Client: The target is an LpdD-like chaperone-like domain-containing protein from Saccharibacillus.

Target sequence: MARTYTYHSDAAQKEIVVERRDVGRDTLLIVTGGAAHIGAVSTAYMERGEVRVQTCVVPGHREQVLSEPAARRAARLLRRTVTVAMGIHYDGLTRAQIDEISAVVQRKIGERLEEPKN

Starting nanobody, numbered sequentially along the chain: QVQLVESGGGLVQAGGSLRLSCAVSGRTFSNYDVGWFRQAPGKEREFVATINVKYGITLYADSVKGRFTISRDTAKNMVFLQMNSLKIEDTALYYCAVARFYIGGRLSDRNAYDYWGQGTQVTVSS

Co-folded model of the target and the binder:
């Protein structure tokens, strides 16, 4: 019997984690929740004043729906290369819970982007 | 708001080939996955293959790897399942399905898919 990861709204604040690691002037964001893994990786960069994004998707996953816009937003704000590696897994999500996860991810990424470098 | 029409099912001898088509119409997103599932009498609906339409990334069930190939024609909003070296155990009603949203799970899970076709019968005879 496979393990089950059940989503609860109260747990999202603690279980969805955004780690930021600076790579010189560029940024790596690692976004996880529930059964952490890597489902997609999106790299956004500036080219002639525009943001470009390239994405790798692990077969069977759909995190790129979240990682692509996250990477684009972060690169636009920082005007540097940003990679978002994302793996969020919960079982039996409803559409409302998916929307809630998306909002929590976006907010937590915003919080990490506002933190000063050390 | 998304409609799926499967075609190409039929009767074929073991060792033969068949090509299934799935026409996807209605409102769609550019970044969706189309999966094929099958259901034999007395069994649960099982995963066969899936393809991400935007990136062409595929996943296959172990039972069909090397024999089945999923592909897409994005200009025509069509997805195909080429079935080679068919076996009697491949006999089933074959469904296509679309996943549009972020899912917390895996595309091999039928619960990842939001829209389903009515199915096309594949019968493999000895």
């Amino acid at each position: 019997m496979a393990r089950t990861y059940t989503y609860h709204s109260d747990a999202a604040q603690k279980e969805i984690v955004v780690e930021r690691r600076d790579v010189g002037r560029d940024t790596l964001l690692i976004v996880t929740g529930g059964a952490a893994h890597i489902g997609a990786v999106s790299t956004a960069y500036m080219e002639r004043g525009e943001v470009r994004v390239q994405t790798c998707v692990v077969p069977g996953h759909r995190e790129q729906v979240l990682s692509e816009p996250a990477a684009r937003r972060a690169a636009r704000l920082l005007r540097r290369t940003v990679t978002v590696a994302m793996g969020i897994h919960y079982d039996g999500l409803t559409r409302a819970q998916i929307d809630e996860i998306s909002a929590v991810v976006q907010r937590k990424i915003g919080e990490r982007l506002e933190e000063p470098k050390n | 708001q998304v409609q799926l029409v499967e075609s190409g099912g039929g009767l074929v001898q073991a060792g033969g080939s068949l090509r299934l088509s799935c026409a996807v119409s209605g409102r769609t997103f550019s970044n969706y996955d189309v999966g094929w599932f099958r259901q034999a009498p007395g069994k649960e609906r099982e995963f066969v293959a899936t393809i991400n339409v935007k990136y062409g990334i595929t996943l296959y069930a172990d039972s069909v790897k090397g024999r089945f190939t999923i592909s897409r024609d994005t200009a025509k909003n069509m997805v195909f399942l080429q079935m080679n070296s068919l076996k009697i155990e491949d006999t089933a009603l074959y469904y296509c399905a679309v996943a549009r949203f972020y899912i917390g799970g895996r595309l091999s899970d039928r619960n990842a898919y939001d829209y389903w076709g009515q199915g096309t019968q594949v019968t493999v005879s000895s």

Consultant: Every structure and binding outcome here comes from computational prediction, not measurement.

Client: Does A99G+R106I make the binder stick better to the target?

Consultant: No, it makes predicted binding far worse. In the binder's CDR3, A99 only grazes target R62, while R106 lies against target H61 and hydrogen bonds to it and to H89. The double mutant has no reliable pose, so neither mutation can be singled out. The starting design remains the incumbent, our best so far.

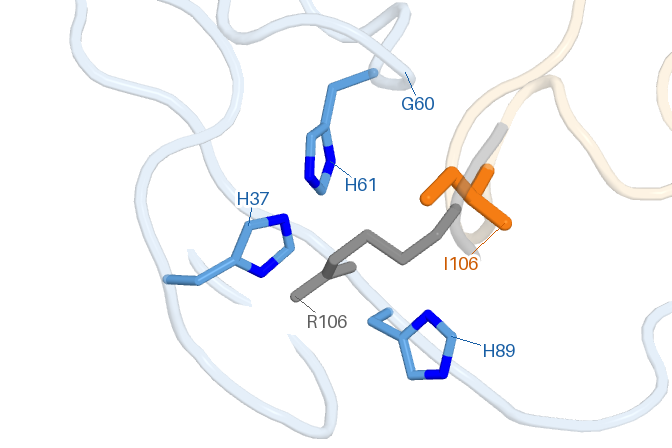
Binder R106I near target H37, G60, H61 and H89, with the old side chain gray, the new one orange and the target blue. In every panel, a dashed line is a polar contact in that particular model; some don't hold up in repeat predictions, and the text doesn't count them.

Client: How does Y102Q compare with the incumbent?

Consultant: It is predicted to underperform, so it is dropped. Binder Y102, in CDR3, nestles among target E63, V65, L66, I88 and I98 and hydrogen bonds to the I88 backbone. Glutamine keeps only I98 of these, while picking up R62 and R95. A new salt bridge from binder D114 to target R95 apparently cannot make up for removing a ring from this largely hydrophobic patch.

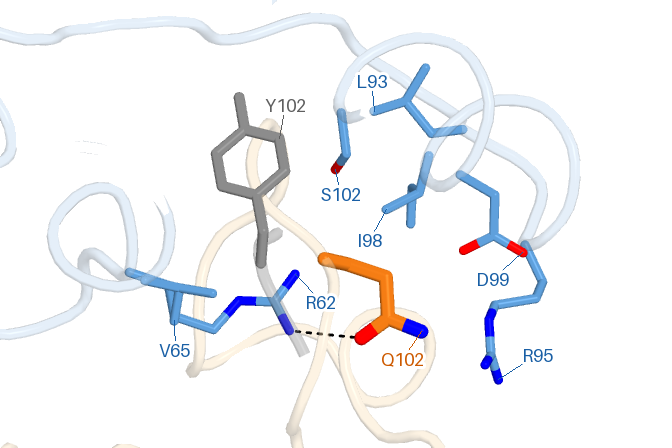
Binder Y102Q with target residues including R62, V65, R95 and I98.

Client: Suppose Y102D were present. Would this be a poorer binder?

Consultant: Yes, a poorer one by prediction, and tyrosine stays. Aspartate gives up all the tyrosine's contacts and rests only against target R62. As with glutamine, a smaller polar side chain seems ill suited to the greasy surface around target L66 and I88.

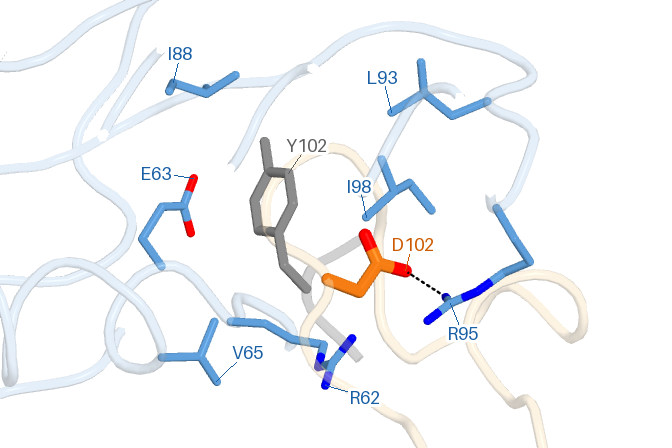
Binder Y102D with target residues including R62, E63, I88 and I98.

Client: Would L107D hurt the binder's grip?

Consultant: Yes, it is expected to weaken binding and is not kept. Either residue at this CDR3 position touches target G60 and R62 and makes a backbone hydrogen bond with G60. Elsewhere, binder N31 loses its backbone bond to target R62, though other contacts appear. The contacts give no clear explanation; partly burying a charge may be costly.

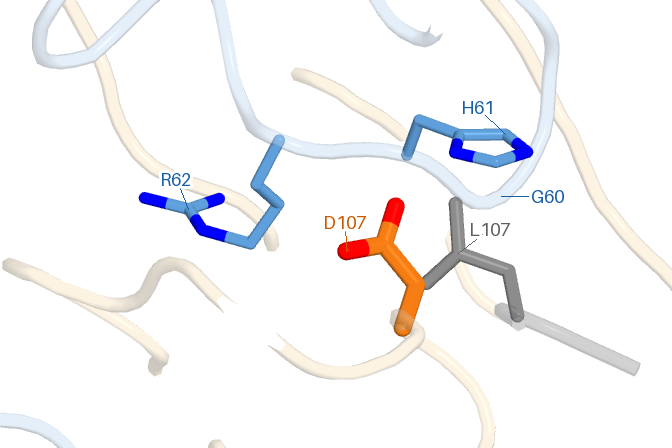
Binder L107D beside target G60, H61 and R62.

Client: Does R106S make the binder stick better?

Consultant: No, modelled binding gets worse, so arginine stays. Its long side chain reaches target H61 and H89, whereas serine merely brushes G60. Serine is probably too short to cover these target loops.

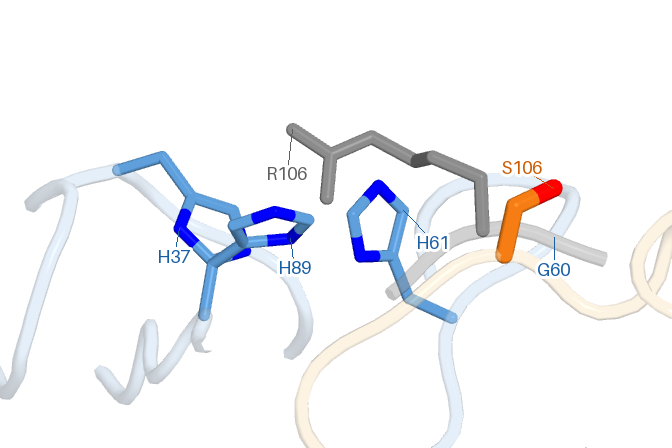
Binder R106S near target H37, G60, H61 and H89.

Client: Evaluate Y55T against the incumbent.

Consultant: It is predicted to underperform badly and is discarded. Binder Y55, in CDR2, lies across the target's strand residues T55 and V57 and hydrogen bonds to its helical E68. The mutant cannot be placed with confidence. Threonine keeps a hydroxyl, but presumably lacks the surface and reach to span strand and helix.

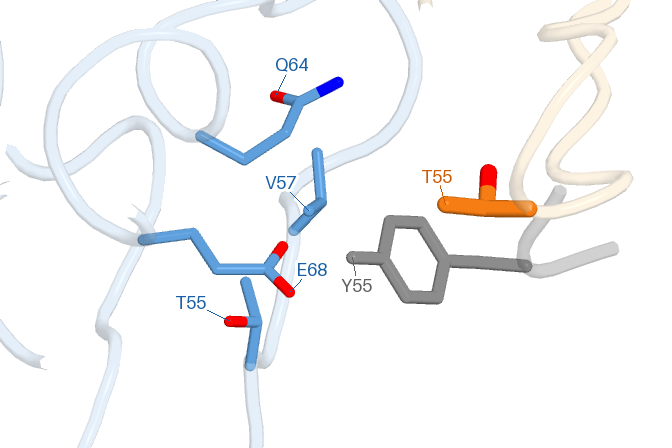
Binder Y55T near target T55, V57, Q64 and E68.

Client: Suppose the binder carried G104R. Would it bind more poorly?

Consultant: Yes, the prediction is poorer, and the incumbent stands. Binder G104, in CDR3, hydrogen bonds through its backbone to target H89 and Y90. Arginine loses both bonds and only skims target Y90, G92 and L93, suggesting that its long, charged side chain finds nowhere to settle.

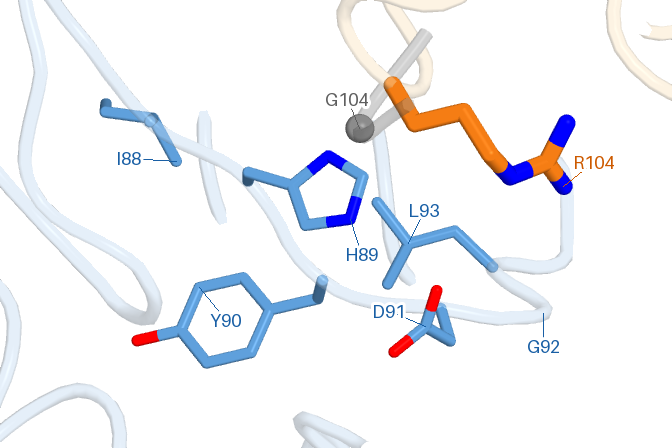
Binder G104R alongside the target stretch from I88 to L93.

Client: Would V34M loosen the grip?

Consultant: No, computed binding holds steady. Neither valine nor methionine at this CDR1 position makes lasting contact with the target, which fits the lack of effect. Valine stays.

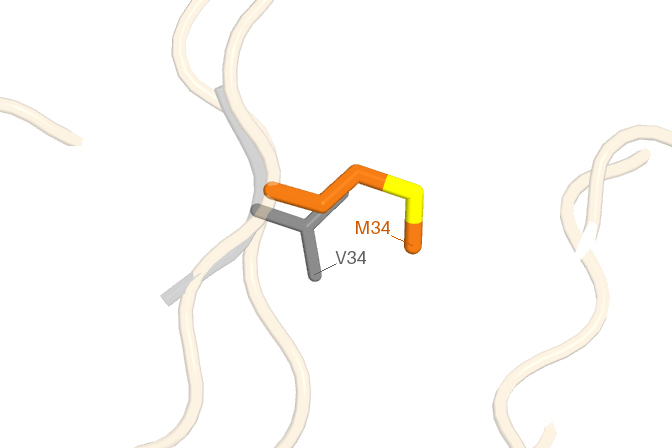
Binder V34M, with no target residue near enough to draw.

Client: Does L107W improve binding?

Consultant: No, it makes predicted binding much worse, so leucine remains. Binder L107 fits against target G60 and R62, and with tryptophan no dependable pose emerges. Taken with the aspartate result, this suggests a site suited to a nonpolar side chain of moderate size.

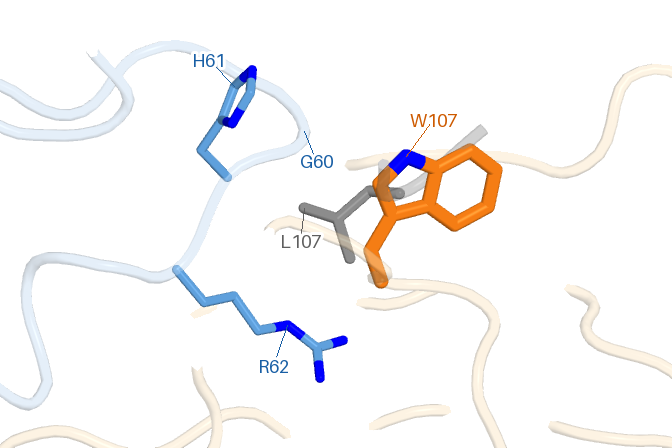
Binder L107W beside target G60, H61 and R62.

Client: How does D33E+G104A measure up?

Consultant: It roughly matches the incumbent in the predictions and is not adopted. In CDR1, glutamate preserves D33's salt bridge to target R62 and adds a hydrogen bond to target Q64. Alanine keeps the backbone bond to target Y90, loses the one to H89 and gains contact with I88. Both mutations may be neutral, or their effects may cancel.

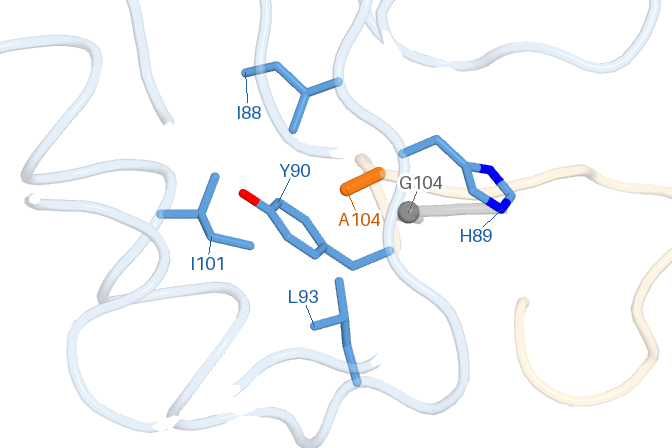
Binder G104A near target I88, H89, Y90, L93 and I101.

Client: Suppose D33Q+F101W were present. Would the binder be poorer?

Consultant: Yes, far poorer as modelled, and the pair is dropped. Glutamine removes the charge that pairs binder D33 with target R62, while tryptophan enlarges the CDR3 ring resting on target R95. Either could be responsible, and there is no trustworthy pose to inspect.

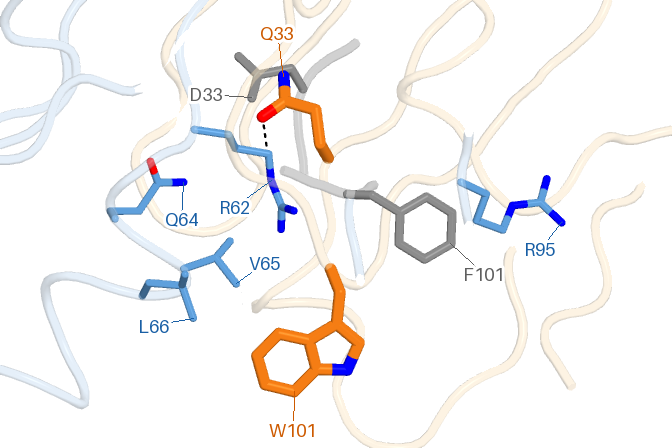
Binder D33Q+F101W near target R62, Q64, V65, L66 and R95.

Client: Would I57V hurt the binder's hold?

Consultant: No, it is predicted to improve it, and this variant becomes the incumbent. Both isoleucine and valine at this CDR2 position sit against target P59, so the contacts do not explain the gain. Binder R106 even loses its hydrogen bond to target H61, which suggests that bond is dispensable.

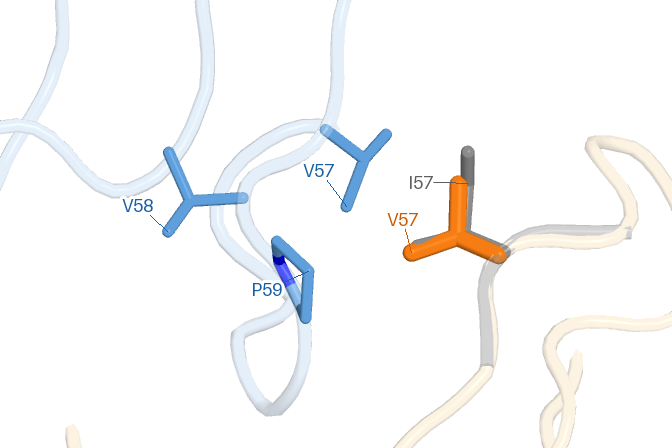
Binder I57V beside target V57, V58 and P59.

Client: Does adding G104Y make it stick better?

Consultant: Yes, it improves predicted binding and is carried forward with I57V. Tyrosine gives up the backbone bond to target H89 but keeps the one to Y90. Its side chain settles among target L66, I88, L93, I98 and I101 and hydrogen bonds to target S102. The ring plausibly fills a hydrophobic pocket with a polar edge, for which alanine is too small and arginine too highly charged.

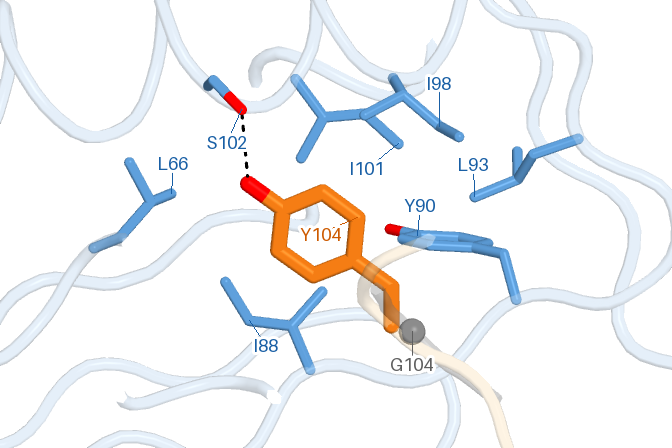
Binder G104Y among target L66, I88, Y90, L93, I98, I101 and S102.

Client: Evaluate Y55K+F101D against that incumbent.

Consultant: It is predicted to fall far short, so neither is kept. Lysine loses the tyrosine's contacts with target T55, V57, Q64 and E68, and aspartate loses the phenylalanine's packing against target R95. The binder shifts, its K54 no longer pairs with target E68, and its R100 comes close to the likewise positive target R95. The damage echoes Y55T, though this step cannot apportion blame.

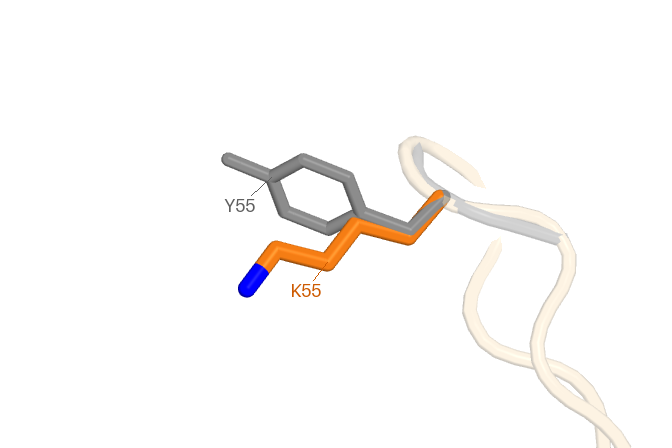
Binder Y55K, with the old binder overlaid on the new pose and no target residue near enough to draw.

Client: Suppose L59V were present. Would binding suffer?

Consultant: No, it is expected to be about as good as before. Both side chains touch target P59 from CDR2, so the smaller one seems sufficient. With no clear gain, leucine stays.

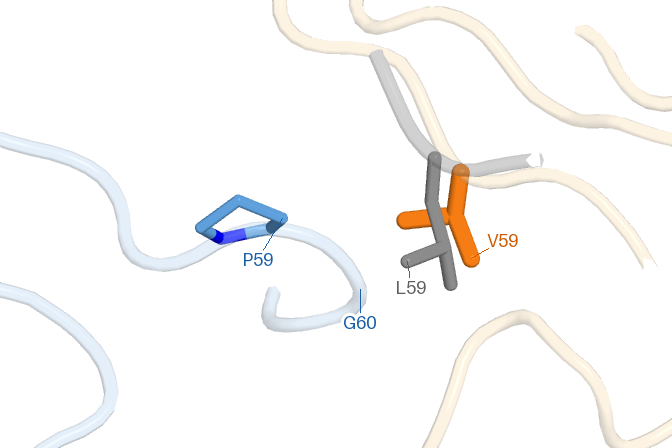
Binder L59V beside target P59 and G60.

Client: Would N31D+R100Q weaken the grip?

Consultant: No, the modelled grip improves, and both mutations join the incumbent. The contacts are unchanged: binder position 31 in CDR1 and position 100 in CDR3 still make backbone hydrogen bonds to target R62, and 31 still bonds to target Q64. A more negative binder may better complement target R62 and R95, but that is an inference, and neither mutation can be credited alone.

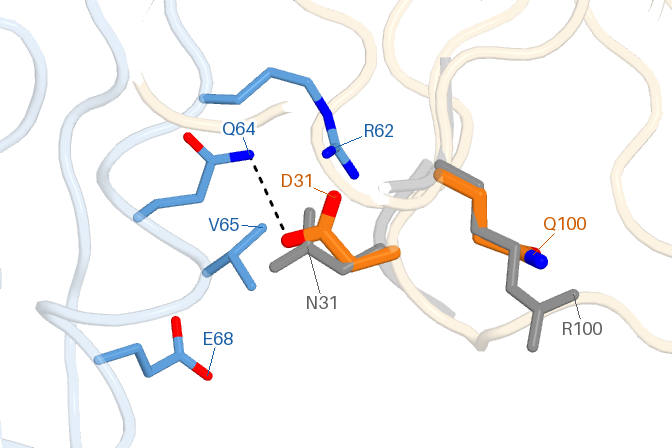
Binder N31D+R100Q near target R62, Q64, V65 and E68.

Client: Does D33L+Y102F make the binder stick better?

Consultant: No, computed binding is far worse, and the incumbent stands. Leucine still touches target R62 but cannot form the salt bridge. Phenylalanine retains what binder Y102 does in this design, a backbone bond to target R62 and contact with I98. Elsewhere, the bonds from binder D31 to target Q64 and from binder L107 to target G60 disappear. The missing charge is the likelier cause, though the mutations are not separated.

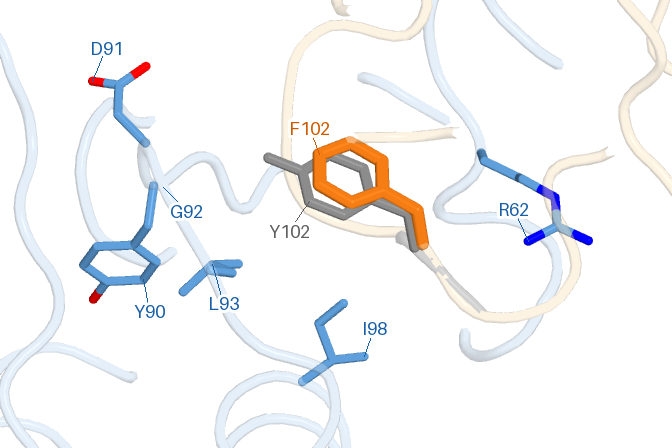
Binder Y102F with target residues including R62, Y90, L93 and I98.

Client: How does R106M compare with the incumbent?

Consultant: It is predicted to match it, so arginine is retained. Here binder R106 lies against target H61 and H89 without hydrogen bonding, and methionine lies against G60 and H61. Given the earlier loss with serine, length may matter more than charge, although the surrounding design has changed since then.

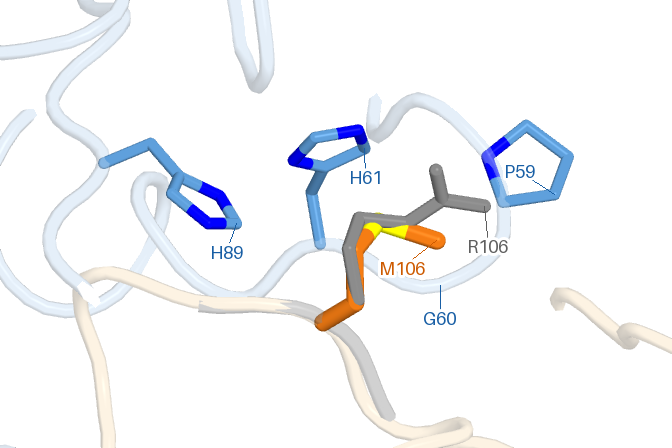
Binder R106M near target P59, G60, H61 and H89.

Client: Which design is best overall?

Consultant: The one carrying N31D+I57V+R100Q+G104Y. It is predicted to bind far better than the start, with a confidently modelled interface.

Its sequence is: QVQLVESGGGLVQAGGSLRLSCAVSGRTFSDYDVGWFRQAPGKEREFVATINVKYGVTLYADSVKGRFTISRDTAKNMVFLQMNSLKIEDTALYYCAVAQFYIYGRLSDRNAYDYWGQGTQVTVSS

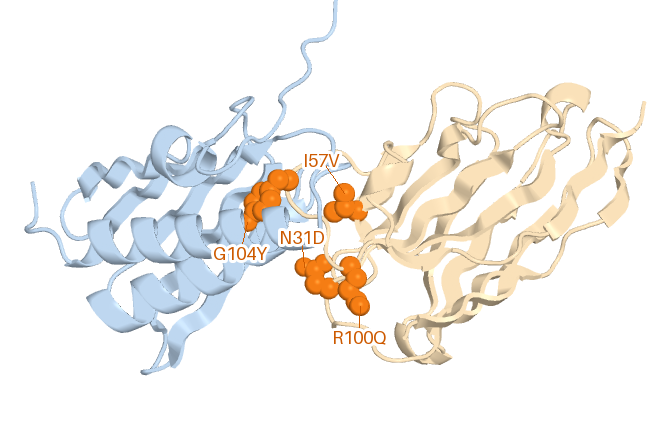
The whole final complex, with the target pale blue, the binder pale orange and the side chains of N31D+I57V+R100Q+G104Y as orange spheres.

Client: What does this target want from a binder?

Consultant: The predictions favor aromatic and nonpolar CDR3 residues over the target's hydrophobic patch. Binder Y104 reaches target I88, L93, I98 and I101, secured by hydrogen bonds to Y90 and S102, while binder I103 covers target V65 and L66. The rings of binder F101 and Y102 rest on target R95 and I98, respectively.

They also favor surrounding target R62, with an acidic side chain at binder 33 and backbone bonds from 31, 100 and 102. Aspartate at 31 and glutamine at 100 help as a pair. In CDR2, the preferred arrangement has tyrosine at 55 spanning strand and helix, K54 paired with target E68, and modest aliphatic residues by target P59 and G60: valine at 57, and leucine or valine at 59. Along that same target loop, binder 106 appears to need a long side chain, and 107 does best with leucine.

The predictions argue against glutamine or aspartate at binder 102, arginine at 104, serine at 106, aspartate or tryptophan at 107, and losing the ring at 55. Removing the charge at 33 or replacing F101 also looks risky, though that evidence comes only from paired mutations.